The target is a bacterial antitoxin of the XRE family, and the binder is a nanobody. Every structure and outcome here is a computed prediction, with no experiment behind it.

Target sequence: MTIELSHYDPADFLDSPETMAAYLNATIEDSEGDVGAIANALGAIARAKGMTGIAEEAGLGRQSLYKALSPEGNPTLETVYKVARVLGLRLSVEAA

Starting nanobody: EVQLVESGGGLVQPGGSLRLSCAASGSIGSINLMAWYRQAPGKGRELVAGISSRGRTTYADSVKGRFTISRDNAKNTLYLQMNSLRPEDTAVYYCAFFRQDPSTGDIAAYWGQGTLVTVSS

Predicted structure:
């Protein structure tokens, strides 16, 4: 078989809130809460799902959202919460 | 180039067990999430279990207590231990590795070709 195994399908990732949650939670654990890493990961998901649509649903400026969800970003908790809700995710805390 | 190869599928009776393996070859870099998905005939692909680089796991409700995901970082291998198998677990099982491309910041997902698990009398 000559199927190229380096191909990937971001659509399966984007169609699954469970996968998005697993990915984000992994990033939070991996980075030990580094805000740039979290913003970068959330930004990657948002870009793949459509940043303009997410900004519109969240009531946020598109350009501001791009900057906030970058590796250098420091999004407000409100921004993270609103974007997560648009993606179908719920923020929660657990005892360590 | 990253290649993912699943193995361990087959025909098993209800109540039986199988262990799936997913071997990664090539330079895989930092992987943020490793996961198993399954796709039953006529249905969409669903997340079965995931494991982070630090070993945090997540499971679909339908498999909790029966399936265990694990990884062997030394061998670049992902596992799924499936116990107490039921006919509804019949599906093609796929492994997937997810990472964030450091140059673009975009999420890259790598998929295997799948291994068939059939649970039938």
């Amino acid at each position: 078989m000559t199927i190229e195994l380096s191909h990937y399908d971001p659509a399966d990732f984007l169609d699954s809130p469970e996968t998005m949650a697993a990915y984000l939670n992994a990033t939070i654990e991996d980075s030990e809460g580094d805000v740039g890493a979290i913003a970068n990961a959330l930004g990657a998901i948002a870009r793949a799902k459509g940043m303009t649509g997410i900004a519109e649903e969240a009531g946020l400026g598109r350009q501001s959202l791009y900057k906030a969800l970058s590796p250098e970003g420091n999004p407000t908790l409100e921004t993270v919460y609103k974007v997560a809700r648009v993606l179908g995710l719920r923020l929660s805390v657990e005892a360590a | 180039e990253v290649q993912l190869v699943e193995s361990g599928g087959g025909l098993v009776q209800p109540g039986g067990s199988l262990r799936l393996s997913c071997a990664a070859s090539g330079s895989i870099g930092s992987i943020n999430l490793m996961a198993w998905y399954r796709q039953a005939p006529g249905k969409g692909r669903e997340l079965v279990a995931g494991i982070s680089s630090r070993g945090r796991t997540t499971y679909a409700d339908s498999v909790k207590g029966r399936f265990t995901i694990s990884r062997d970082n030394a061998k670049n291998t992902l596992y799924l231990q499936m116990n107490s198998l039921r006919p509804e677990d019949t599906a093609v099982y796929y492994c997937a590795f997810f990472r964030q491309d450091p140059s673009t910041g975009d999420i890259a997902a790598y998929w295997g070709q799948g291994t068939l698990v059939t649970v039938s009398s």

Residues are numbered sequentially along each chain, without an antibody numbering scheme. The nanobody lies against a mostly helical surface. CDR1 residues N32 and L33 rest on target Y23, while CDR2 faces an acidic patch, where R54 and R56 form salt bridges with target E32 and E94. In CDR3, F98 and I107 lie against target F13 and Y23, Q100 hydrogen-bonds to target N40, and D106 pairs with target R47. This design is the current lead until a mutation improves on it.

The first step, A109G, leaves the modelled interface about as stable as before. This CDR3 alanine only grazes target Y8, and glycine grazes Y8 and F13. The methyl group seems to contribute little, and the lead is unchanged.

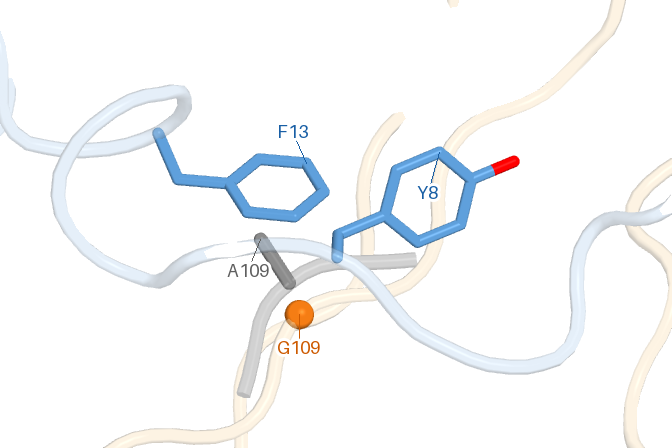
A109G beside target Y8 and F13, with the old side chain in gray, the new one in orange and target residues in blue. Each close-up shows one of several predicted models, with close polar atoms joined by dashes; the text counts only contacts that most of the models share.

The S53R variant is predicted to bind more tightly than the current lead. In CDR2, serine's hydrogen bond to target D30 becomes a salt bridge, and a positive charge plausibly suits this acidic patch. Elsewhere, binder G105 gains a backbone hydrogen bond to target N40, though a few other contacts lapse. S53R is carried forward.

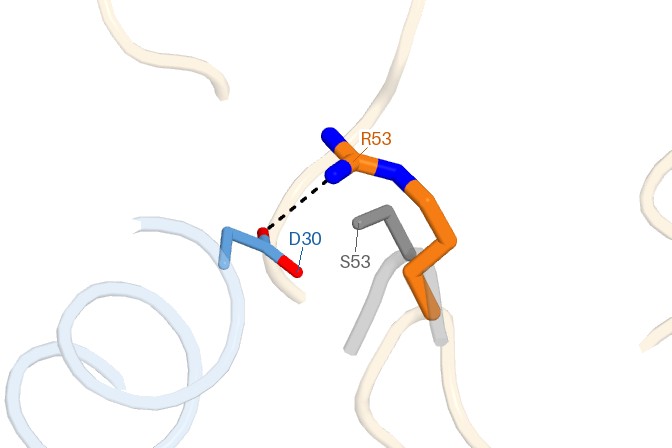
S53R beside target D30.

D106Q likely makes a poorer interface, by prediction, and is dropped. The CDR3 aspartate forms a salt bridge with target R47, whereas neutral glutamine finds no lasting partner. Removing a negative charge near that arginine may be the cost.

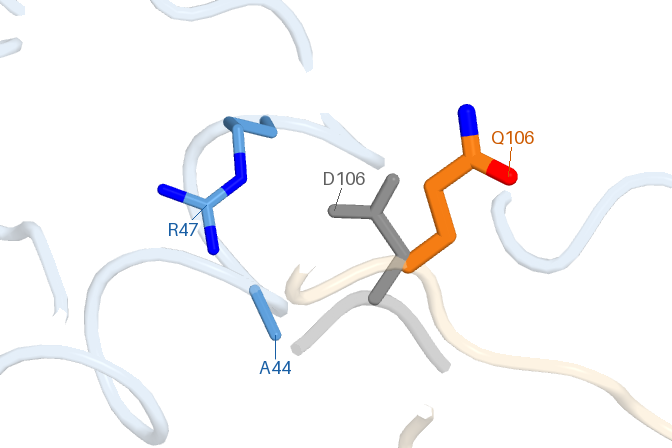
D106Q with target A44 and R47.

F98I is expected to bind worse and is set aside. Both side chains touch target F13 and Y23, so the contacts alone do not explain the loss. A flat aromatic ring may fit against these two rings better than a smaller, branched side chain.

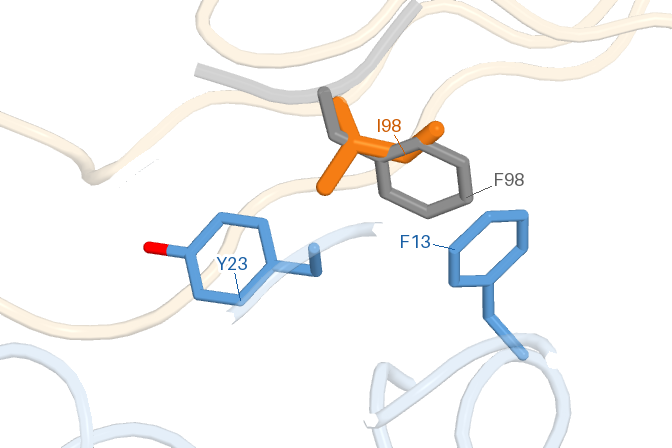
F98I against target F13 and Y23.

With N32R, predicted affinity goes up. In the current lead, this CDR1 asparagine just hydrogen-bonds to target T27. Arginine keeps that bond, adds one to Y23, lies along Y23, A26 and T27, and forms a salt bridge with D30. Its long stem and charged tip apparently serve both the nonpolar and the acidic parts of this helix. N32R joins the lead.

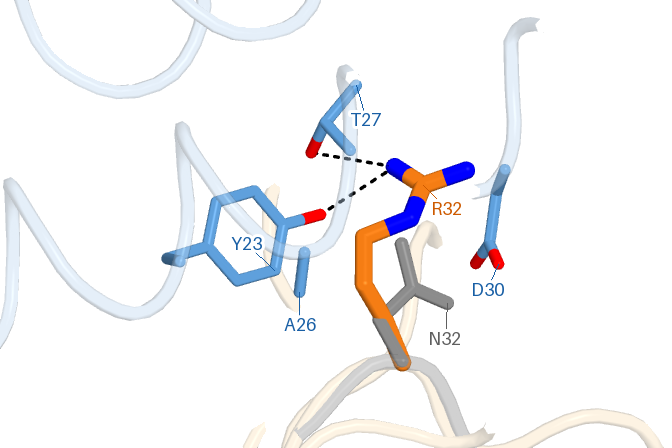
N32R with target Y23, A26, T27 and D30.

D106E/A108V is expected to come out ahead of the current lead. Glutamate keeps the negative charge but loses the salt bridge, only brushing target A44 and R47, and neither alanine nor valine at 108 holds a contact. The new contacts are in the framework, where Q39 and P41 meet I3, L5 and S6 of the target's N-terminal loop. Neither mutation can be credited alone, and both are kept.

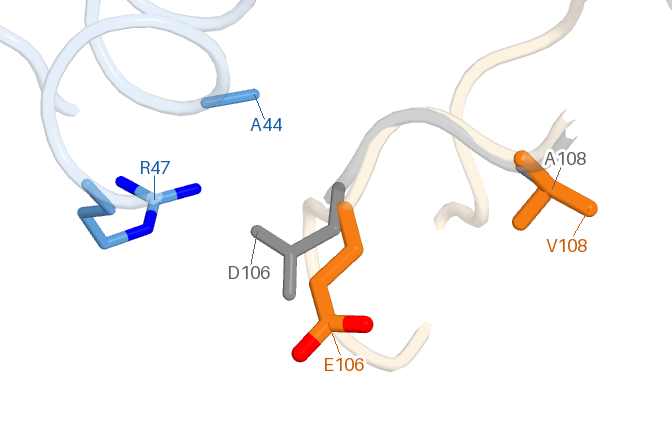
D106E/A108V with target A44 and R47.

After R54K/R99I, the modelled interface is less stable. Lysine preserves the salt bridge to target E32, and CDR3 position 99 only skims target Y23 with either side chain. Yet the nanobody shifts, and Q39 and P41 release the target's N-terminal loop. The cause cannot be pinned on either mutation, and the pair is dropped.

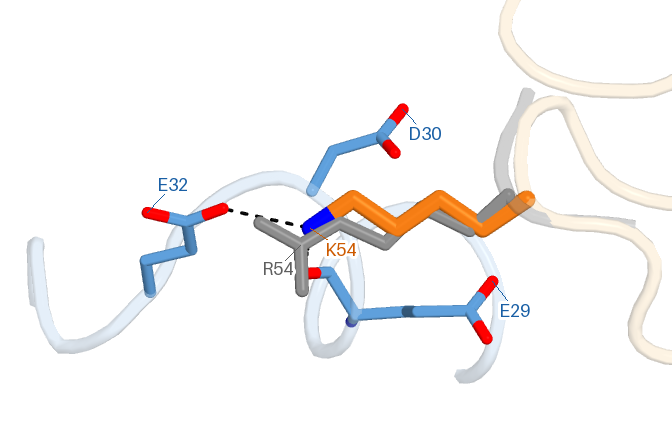
R54K with target E29, D30 and E32.

The R54P variant is predicted to bind about as tightly as the current lead. Proline gives up the salt bridge to target E32 and sits against E29 and D30. That bridge therefore looks dispensable, perhaps because it is exposed to water. With no gain, R54 stays.

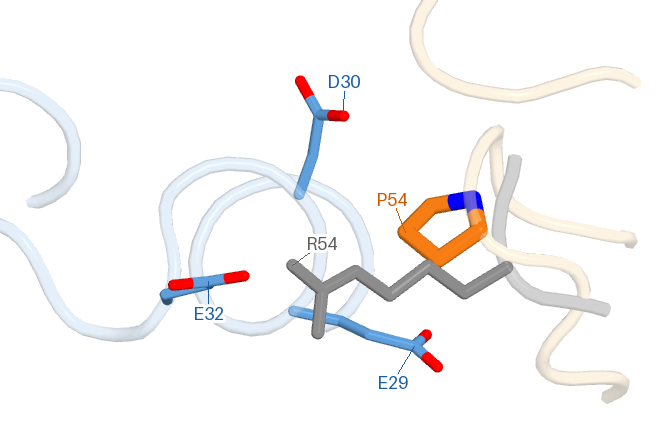
R54P with target E29, D30 and E32.

R32W gives a far poorer predicted interface and is discarded. No reliable binding arrangement emerges, so there are no new contacts to read. Tryptophan cannot replace arginine's salt bridge to target D30, and its rigid bulk may fit poorly along the helix.

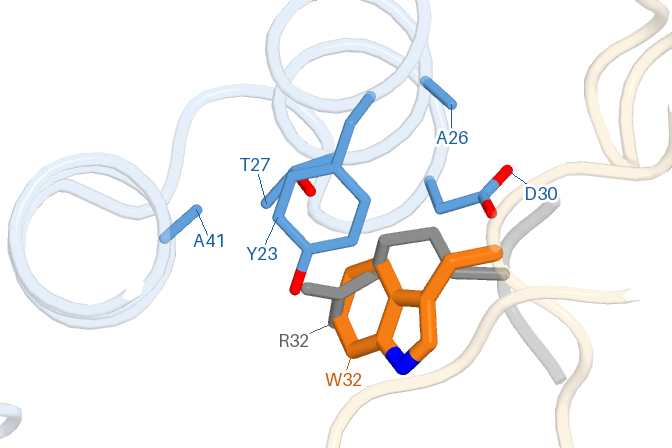
R32W with target Y23, A26, T27, D30 and A41.

R53N/F98L is expected to bind worse. In the current lead, R53 only brushes target D30, as does asparagine. Leucine keeps the phenylalanine's contacts with target F13 and Y23 but loses T19, and the nanobody moves. This agrees with a preference for a ring at 98, though the two effects are not separated. Neither mutation is kept.

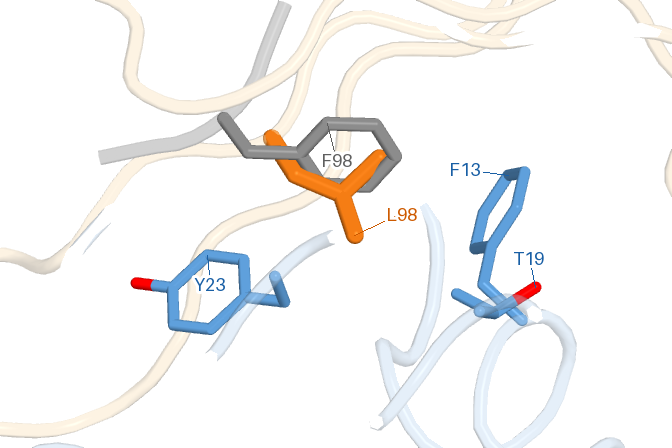
F98L with target F13, T19 and Y23.

Predicted affinity falls steeply with R32L/L33M, so the lead stands. Leucine at 32 still covers target Y23, A26 and T27, but cannot form arginine's hydrogen bonds or salt bridge. Methionine at 33 retains target A22 and loses Y23. Nonpolar contact alone seems insufficient at 32, although either mutation could contribute.

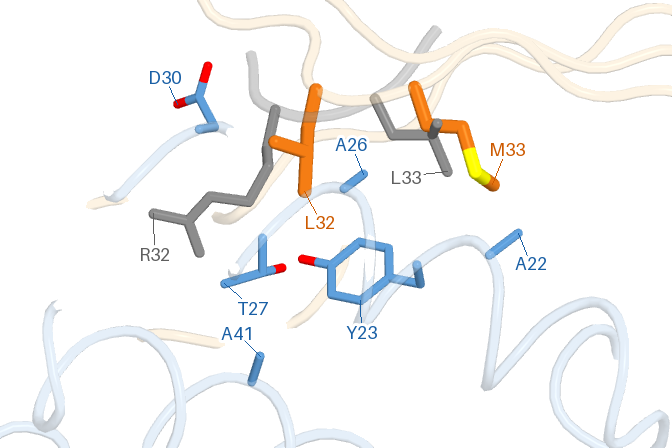
R32L/L33M with target A22, Y23, A26, T27, D30 and A41.

T104Q is predicted to fall behind the current lead and is not kept. This CDR3 threonine has only a marginal contact with target R47, and glutamine has no steady one. Framework contacts with target L5 and S6 disappear, but nothing local explains why.

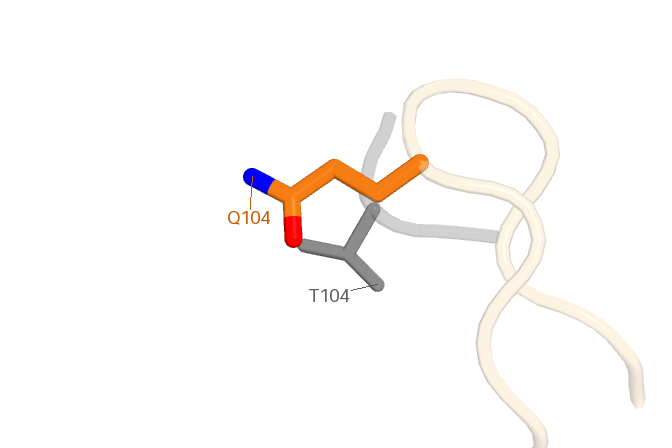
T104Q, with no target residue near enough to be drawn.

R32N/E106R leaves the modelled interface much less stable, and both mutations are dropped. Asparagine holds on to target Y23 but loses A26, T27 and D30. Arginine at 106 reverses the charge and moves from target R47 to graze P10, as the whole nanobody shifts. The reversal may hurt, but it comes with the undoing of an earlier gain.

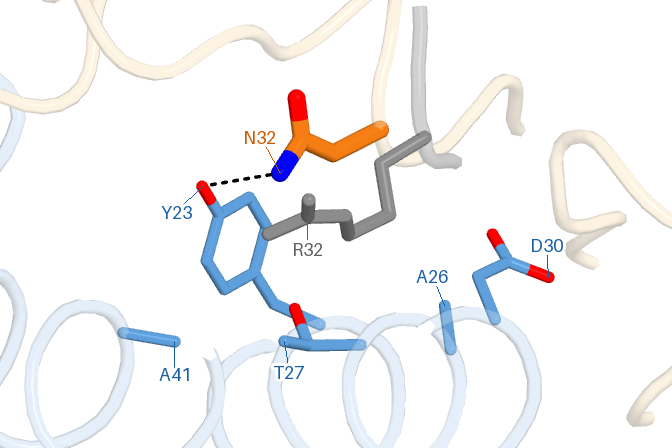
R32N with target Y23, A26, T27, D30 and A41.

The R99V variant is predicted to bind far less tightly and is discarded. Like arginine, valine hardly meets target Y23, so direct contact offers no explanation. The nanobody shifts and loses framework contacts, as it does with R54K/R99I. R99 may help shape CDR3 in a way that these branched, nonpolar residues cannot.

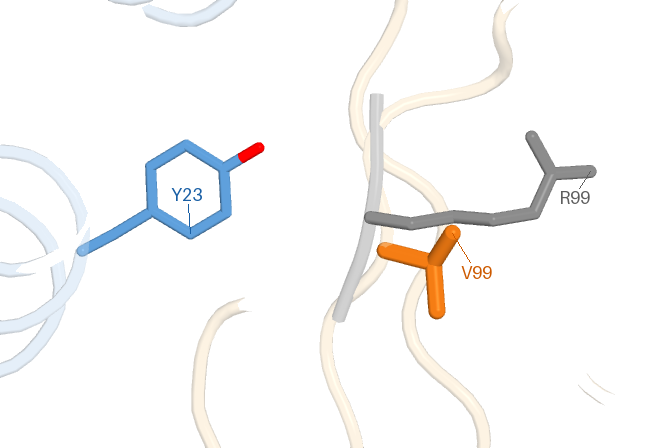
R99V beside target Y23.

R53S/Q100I gives a much poorer predicted interface, leaving the lead in place. Serine regains its hydrogen bond to target D30. Isoleucine at 100 leans on target Y23, but glutamine's hydrogen bonds to N40 and its backbone bond to Y23 are gone, and the nanobody shifts. Losing this polar anchor plausibly matters, though undoing S53R may share the blame.

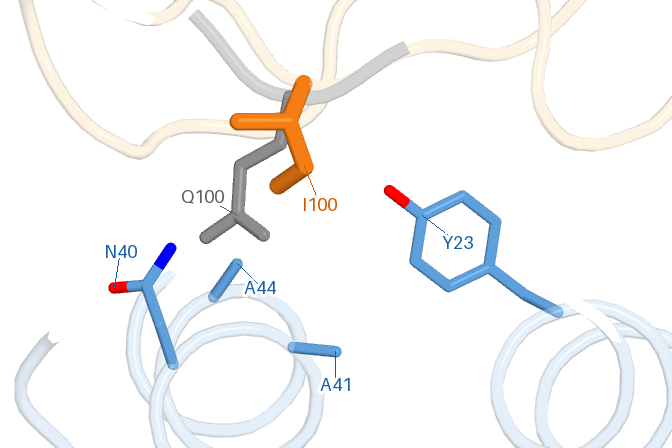
Q100I with target Y23, N40, A41 and A44.

I107M is expected to bind far worse and is not adopted. Isoleucine nestles among target F13, Y23, A44 and I45. Methionine keeps the first three but misses I45, and the nanobody moves, losing framework contacts with the target's N-terminal loop. This hydrophobic site seems to prefer a compact, branched shape to a longer, flexible one.

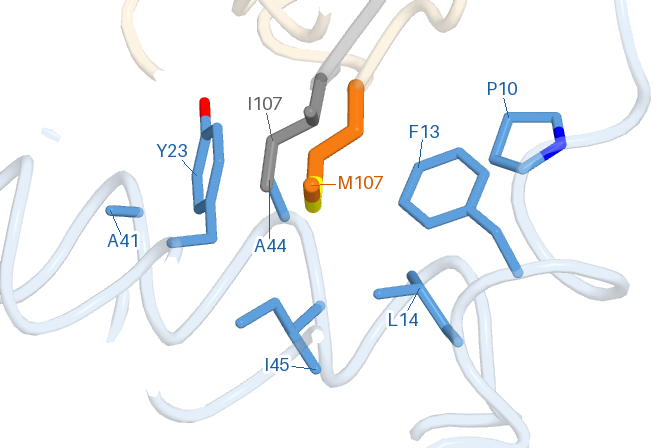
I107M with target P10, F13, L14, Y23, A41, A44 and I45.

The best design overall is N32R/S53R/D106E/A108V. It has a confidently modelled interface and is predicted to bind far better than the starting nanobody.

Final sequence: EVQLVESGGGLVQPGGSLRLSCAASGSIGSIRLMAWYRQAPGKGRELVAGISRRGRTTYADSVKGRFTISRDNAKNTLYLQMNSLRPEDTAVYYCAFFRQDPSTGEIVAYWGQGTLVTVSS

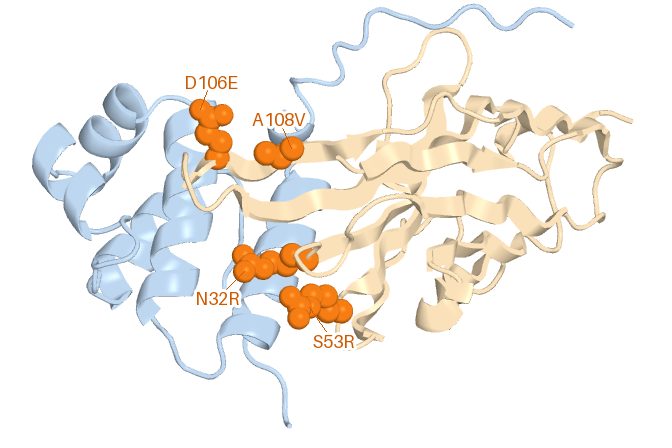
The final complex, with the target in pale blue, the binder in pale orange and side chains that differ from the start as orange spheres.

Against this target, the predictions favor a closely fitted hydrophobic center, with aromatic F98 and branched I107 on target F13 and Y23. Beside it, they favor arginine at binder position 32, which combines packing, hydrogen bonds and a salt bridge to target D30. Arginine at 53 and an acidic residue at 106 also fare well, although neither holds a steady salt bridge in the final model. Q100 appears worth keeping for its bonds to target N40, as do the framework contacts with the target's N-terminal loop. Positions 54 and 109 tolerate proline and glycine, respectively. The predictions argue against bulky or purely nonpolar residues at 32, reshaping 98 or 107, and removing the negative charge at 106. They also caution against treating R99 and T104 as free to change just because they make so little contact.